# Editing a nanobody against an Escherichia FaeA/PapI family regulator

The surface this nanobody covered on its target, a FaeA/PapI family transcriptional regulator from Escherichia, spanned two helices, the loop and strand following one of them, and the C-terminal tail. It mixed hydrophobic side chains with exposed backbone.

Target sequence: MKKNHSLIVRFLIAKKNIGVDNVSTREIADSIELTIYQARQQLEYLCQYGVVERISTERGRPTMWRIPC

Starting nanobody: QVQLQESGGGLVQAGGSLRLSCAASGRTSSITRMGWFRQAPGKEREFVATVIKLVDLPVYADFVKGRFTLSRDNAKNMVYLQMNSLKPEDTAVYYCGANVFSRTGGRQRYTLYWGQGTQVTVSS

Structure prediction before any mutation:
């Protein structure tokens, strides 16, 4: 579980470094070979501890995530 | 709520090494990231290195190029920056910074705390 947390954070940092601040749960899941459900669970945990932020979206749009400033 | 104290700065010749230390005190359990920024005269403060505490992940600015290593002592809430192969352009005041996470009224909030800085001077 710690390994997946670290992989997600590394991926988000890499995206931020190329100017992409917000990343969907699906893209995160695909990048580290998790199901969407598994990725969401990992992201919710990281969010609970303030490591990532959930970006509020309108109904029907995918949940997005970013590294906080 | 969080106090940061840097130490270890000084004067060193090009090619030399220094080790900076930062001690955190206060409500340190809420620190999510801790690390180093620097500011040269007439320039903006720039990122050097940080560690994301929960996942113990160090992140470095591109200009570091393997010359600096960030490490941490969890038991003492200490962060260290080992600086090797120093160059005159590394001359700056180095600041310890900590990003603190909290919830106020159900909203997540991040507060950035700074130390007073420690001078690093690299002579040619």
């Amino acid at each position: 579980m710690k390994k997946n947390h670290s992989l997600i954070v590394r991926f988000l940092i890499a995206k931020k470094n190329i100017g992409v601040d917000n990343v969907s749960t699906r893209e995160i899941a695909d990048s580290i070979e998790l199901t969407i459900y598994q990725a969401r669970q990992q992201l919710e945990y990281l969010c609970q501890y303030g490591v990532v932020e959930r970006i509020s979206t309108e109904r029907g749009r995918p949940t997005m995530w970013r590294i906080p400033c | 709520q969080v106090q940061l104290q840097e130490s270890g700065g000084g004067l060193v010749q090009a090619g030399g090494s220094l080790r900076l230390s930062c001690a955190a005190s206060g409500r340190t359990s809420s620190i999510t990231r801790m690390g180093w920024f620097r500011q040269a005269p007439g320039k903006e403060r720039e990122f050097v290195a940080t560690v994301i505490k929960l996942v113990d992940l160090p992140v470095y600015a591109d200009f570091v190029k393997g010359r600096f290593t960030l490490s941490r002592d969890n038991a003492k809430n200490m962060v260290y920056l080992q600086m090797n192969s120093l160059k005159p352009e590394d001359t700056a005041v180095y600041y310890c910074g900590a990003n603190v996470f909290s919830r106020t009224g159900g909203r997540q909030r991040y507060t950035l705390y700074w130390g007073q800085g420690t001078q690093v001077t690299v002579s040619s």

All structures and outcomes here came from a prediction model, so real binding may differ. Numbering is sequential along each chain and follows no antibody scheme. Each round edited the parent sequence, meaning the best nanobody so far.

1. L57Y replaced a CDR2 leucine that rested against target Val9 and Arg10. The edit was predicted to be damaging and was dropped. No reliable pose emerged, possibly because a rigid ring fitted this helix face less well than leucine.

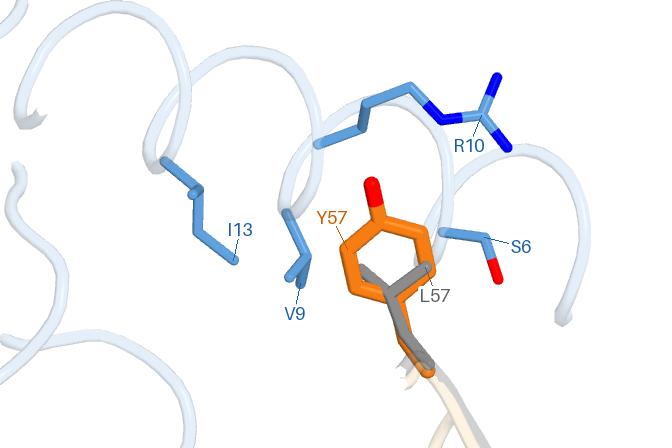
L57Y near target Val9 and Arg10, with the old side chain gray, the new one orange and target residues blue. Throughout, dashed lines are the polar contacts of just the one model drawn; the description keeps to bonds found in a majority of the models.

2. R33Y and Q108P changed two residues that hydrogen-bonded to target backbone, the CDR1 arginine at Pro68 and Cys69, the CDR3 glutamine at Cys47. Predicted to be tolerated, without advantage, the pair was not kept. Binder Tyr33 bonded to target Val51's backbone and touched Cys69, while binder Pro108 had no steady partner, so gains and losses may have cancelled.

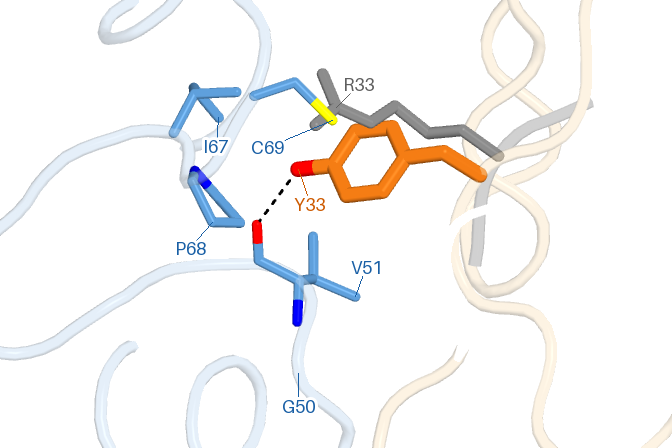
R33Y beside target Val51, Pro68 and Cys69.

3. I52L, L57F and Y110V altered residues touching, respectively, target Val51; Val9 and Arg10; and Gly50, Glu53 and Pro68. The variant was predicted to bind worse, so the parent sequence stayed. Its placement was uncertain. A ring at binder position 57 was again a suspect, though any of the edits could have contributed.

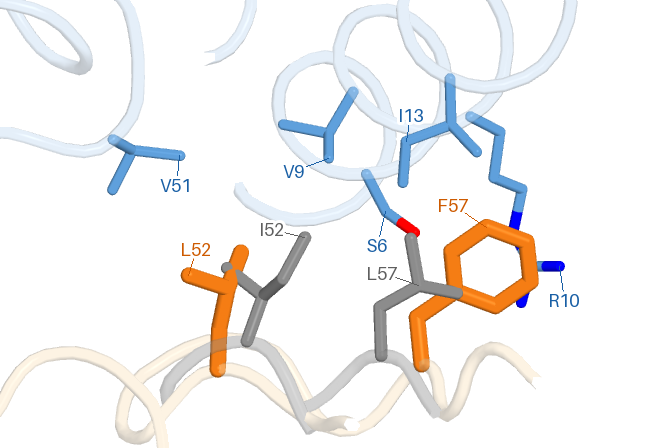
I52L and L57F overlaid on the parent pose, near target Val9, Arg10 and Val51.

4. I52D and L57D replaced side chains lying against target Val51, Val9 and Arg10, while Q108Y replaced the glutamine bonded to target Cys47. This set was predicted to be severely damaging and was discarded. The model found no dependable pose; burying two carboxylates against largely hydrophobic surface was probably costly.

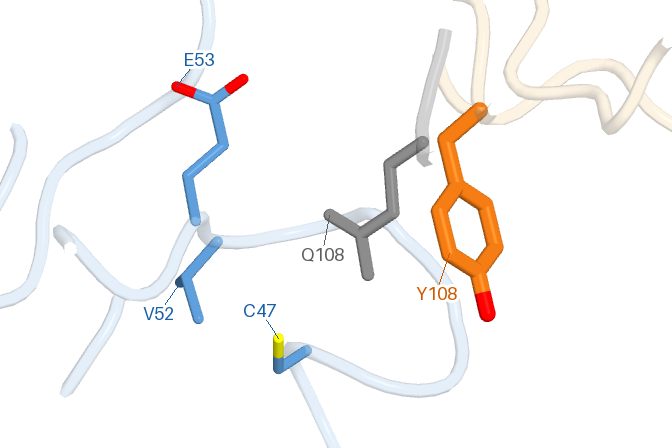
Q108Y overlaid on the parent pose, near target Cys47 and Glu53.

5. I52L, N99R and F101W changed the isoleucine on target Val51, the asparagine bonded to target Cys69 and the phenylalanine on target Tyr49 and Gly50. The design was predicted to bind worse and was set aside. It could not be placed confidently, and crowding by the larger CDR3 side chains was only one possible cause.

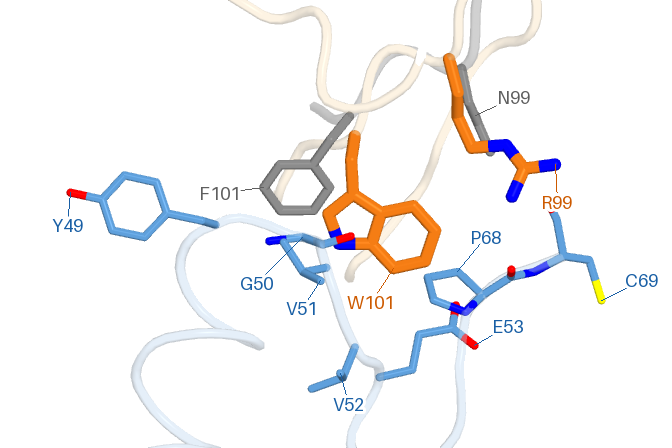
F101W and N99R overlaid on the parent pose, near target Tyr49, Gly50 and Cys69.

6. T32N changed a threonine that grazed target Tyr49 and Gly50. With it came L54V, at a leucine against target Tyr45, Tyr49 and Val51, and F101L, at the ring on target Tyr49 and Gly50. The combination, predicted to be damaging, was rejected. Its contacts were unresolved, but shrinking two side chains may have left target Tyr49 poorly covered.

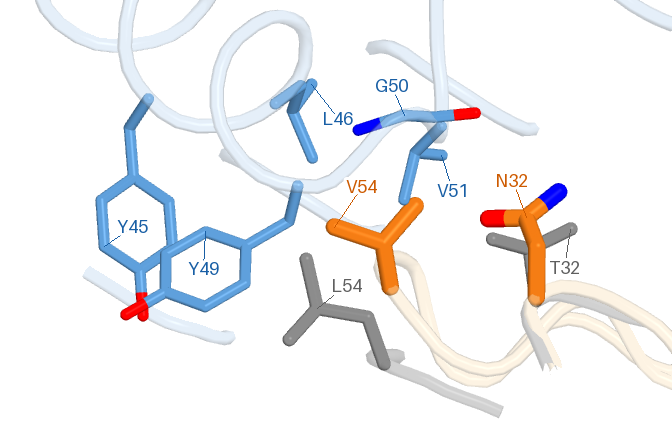
L54V and T32N overlaid on the parent pose, near target Tyr45, Tyr49 and Gly50.

7. I52D, L57F and Q108I replaced the partners of target Val51, of Val9 and Arg10, and of Cys47. Predicted to bind worse, this variant went no further. No pose was trustworthy, though a charge beside target Val51 and a ring at binder position 57 were plausible liabilities.

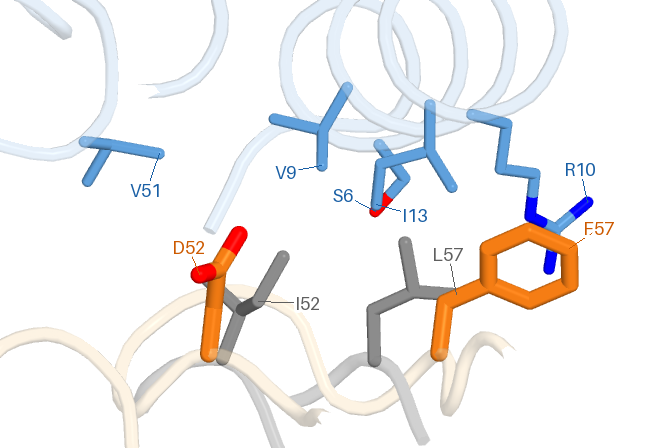
L57F and I52D with target Val9, Arg10 and Val51.

8. R33H exchanged the arginine bonded to the backbone of target Pro68 and Cys69. It was predicted to be tolerated, with no real change, and the parent sequence stood. The histidine made no lasting contact, suggesting that the arginine's bonds were dispensable or were offset by new packing, such as binder Val55 on target Val9.

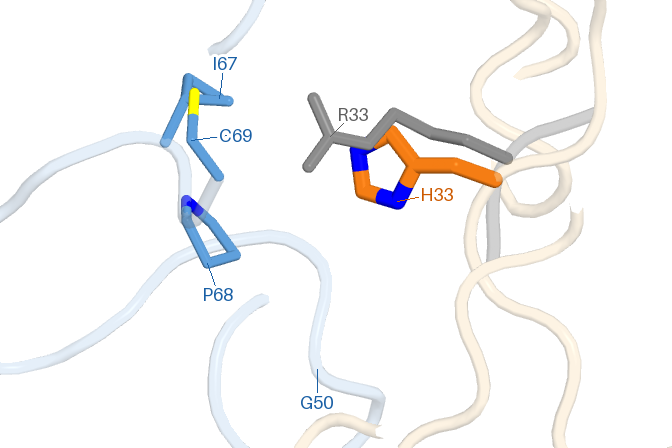
R33H beside target Pro68 and Cys69.

9. T32S, V55N and Y110L changed the threonine skimming target Tyr49 and Gly50, the valine on target His5 and Ser6, and the tyrosine across target Gly50, Glu53 and Pro68. The result was predicted to bind far worse and was dropped. No clear pose remained. Polarity at binder position 55, or losing the tyrosine's bond to target Gly50, might have contributed.

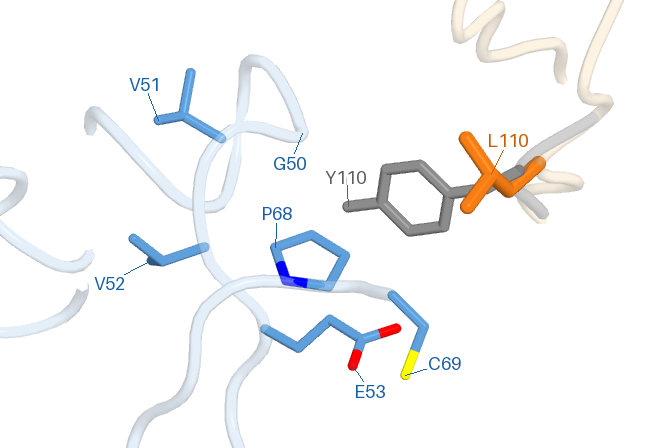
Y110L overlaid on the parent pose, near target Gly50, Glu53 and Pro68.

10. V55Q and N99L replaced the valine on target His5 and Ser6 and the asparagine bonded to target Cys69. Together they were predicted to be strongly damaging, and neither was kept. The pose was again uncertain. As in round 9, binder position 55 had become polar, a suggestive link although neither round isolated it.

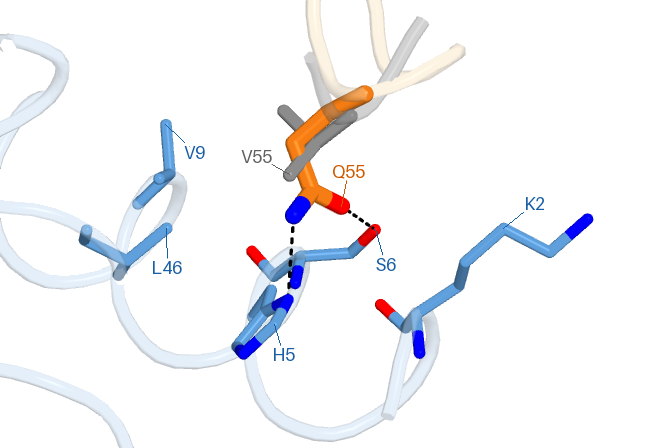
V55Q near target His5, Ser6 and Val9.

11. I52V shortened the isoleucine on target Val51, and R103L replaced an arginine brushing target Cys47 and Gln48. The edits were predicted to be tolerated but neutral, leaving the parent sequence unchanged. Binder Val52 touched target Val9 and Val51, while binder Leu103 found no steady partner. A smaller hydrophobic residue apparently sufficed at position 52.

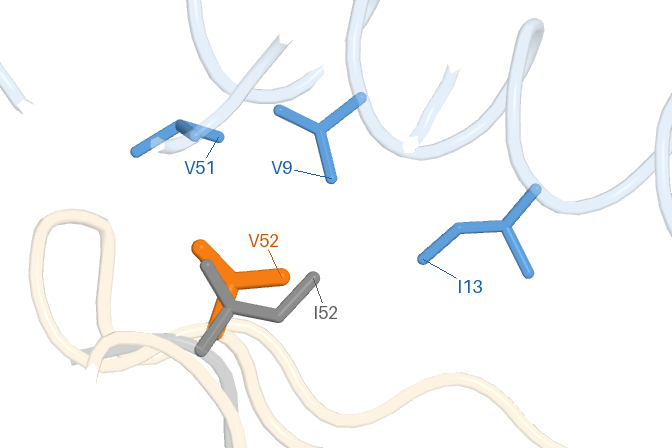
I52V with target Val9, Ile13 and Val51.

12. R33Y, R103K and L112R changed the arginine bonded to target Pro68 and Cys69, the arginine brushing target Cys47 and Gln48, and a CDR3 leucine with no stable contact. This set was predicted to be advantageous and became the parent sequence. In a shifted pose, binder Tyr33 lay against target Val9, Val51 and Ile67 and bonded to Val51's backbone. Binder Arg112 reached target Cys69, binder Lys103 grazed target Gln48, and framework Phe47 met target Ile13. Tyrosine plausibly suited this mix of hydrophobic surface and free backbone, but round 2 had included it without gain, so its companions probably mattered.

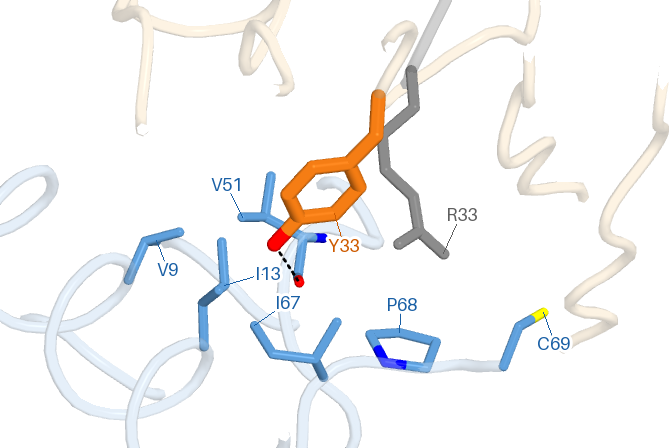
R33Y among target Val9, Val51 and Ile67.

13. Y33V removed the ring on target Val9, Val51 and Ile67. The edit was predicted to be damaging, so tyrosine stayed. Valine held no steady contact, the pose moved, and binder Phe47 left target Ile13. Valine was probably too short to anchor the newer arrangement.

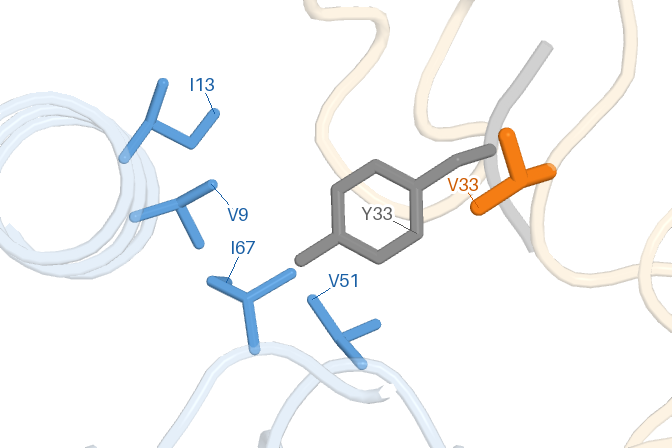
Y33V near target Val9, Val51 and Ile67.

14. V55I enlarged a valine that now touched target Lys2 and His5. The variant was predicted to bind far better and was carried forward. Binder Ile55 lay against target His5, while binder Leu57 regained target Val9 and the backbone of binder Pro58 bonded to target Arg10. The extra carbon may have seated CDR2 better along the helix, since its own contacts hardly explained so large a gain.

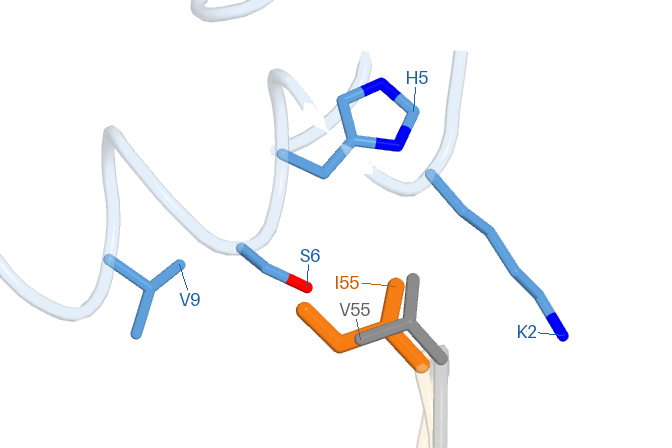
V55I beside target Lys2, His5 and Val9.

15. K103H replaced a lysine that by now hydrogen-bonded to target Gln48's backbone. Predicted to be severely damaging, it was rejected. Histidine kept that bond, but binder Pro58 lost its bond to target Arg10 and binder Arg112 left target Cys69. The local contacts did not explain the drop.

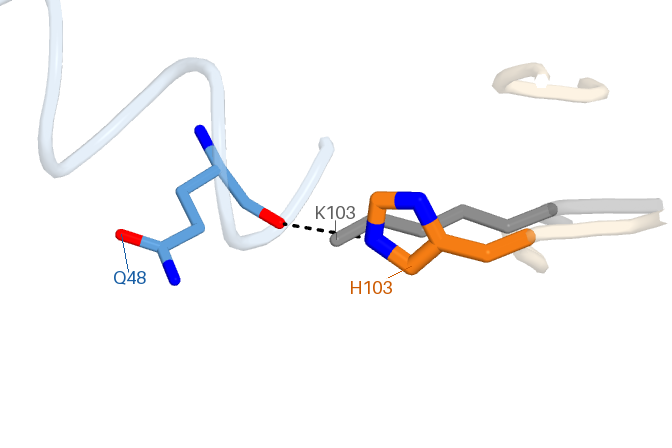
K103H next to target Gln48.

16. P58T and N99I changed the proline whose backbone bonded to target Arg10 and the asparagine that bonded to target Pro68's backbone and touched Cys69. The pair was predicted to be advantageous and entered the parent sequence. Binder Thr58 only grazed target Arg10, whereas binder Ile99 nestled against target Pro68 and Cys69, and binder Thr32 gained a bond to target Gly50. Hydrophobic packing on the tail may have outweighed the lost bonds, though neither edit was tested alone.

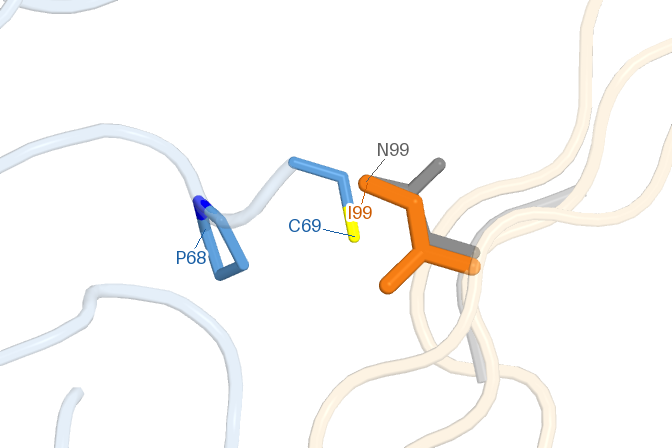
N99I beside target Pro68 and Cys69.

17. I52V, V100T and Y110S changed the isoleucine on target Val9 and Val51, a valine without steady contact, and the tyrosine that covered target Gly50, Glu53 and Pro68 and bonded to target Val52's backbone. The design was predicted to bind better and was kept. Binder Val52 retained target Val51, binder Ser110 touched only target Pro68, and binder Thr100 had no regular partner. Binder Thr32 and Gln108 lost their hydrogen bonds to the target, so the contacts left this gain unexplained.

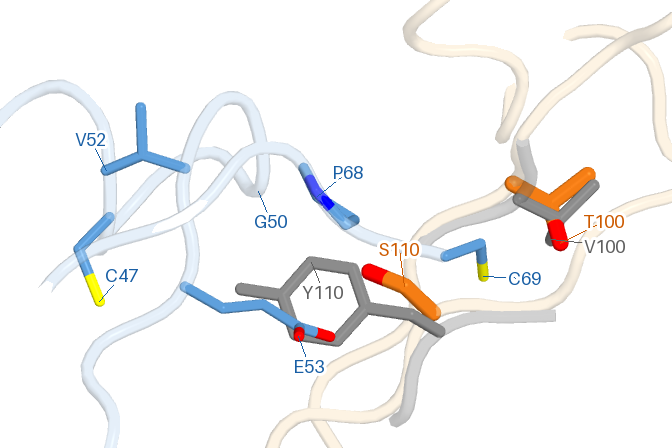
Y110S and V100T with target Gly50, Glu53 and Pro68.

The best design came from round 17 and was predicted to bind far better than the start, with a confidently modelled interface. It carried R33Y, I52V, V55I, P58T, N99I, V100T, R103K, Y110S and L112R.

Final nanobody: QVQLQESGGGLVQAGGSLRLSCAASGRTSSITYMGWFRQAPGKEREFVATVVKLIDLTVYADFVKGRFTLSRDNAKNMVYLQMNSLKPEDTAVYYCGAITFSKTGGRQRSTRYWGQGTQVTVSS

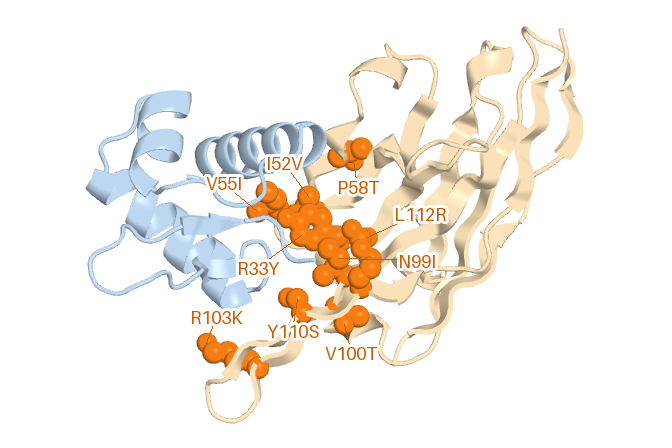
The final complex, with the target pale blue, the binder pale orange and side chains that differ from the start as orange spheres.

Against the target helix bearing His5, Val9 and Ile13, the predictions favored aliphatic side chains: binder Ile55, Leu57 and Val59, supported by framework Phe47. Around target Tyr49 and Val51, they favored a design with hydrophobic binder Val52, Leu54 and Phe101, plus Tyr33 supplying both packing and a hydrogen bond to target backbone. Binder Ile99, Ser110 and Arg112 covered the target's tail, although each arrived alongside other edits.

On the binder, single edits argued against tyrosine at 57, valine at 33 and histidine at 103. Combined edits gave weaker grounds for avoiding aspartate at 52 or 57, phenylalanine at 57, polar amides at 55, and shrinking 54 and 101 together.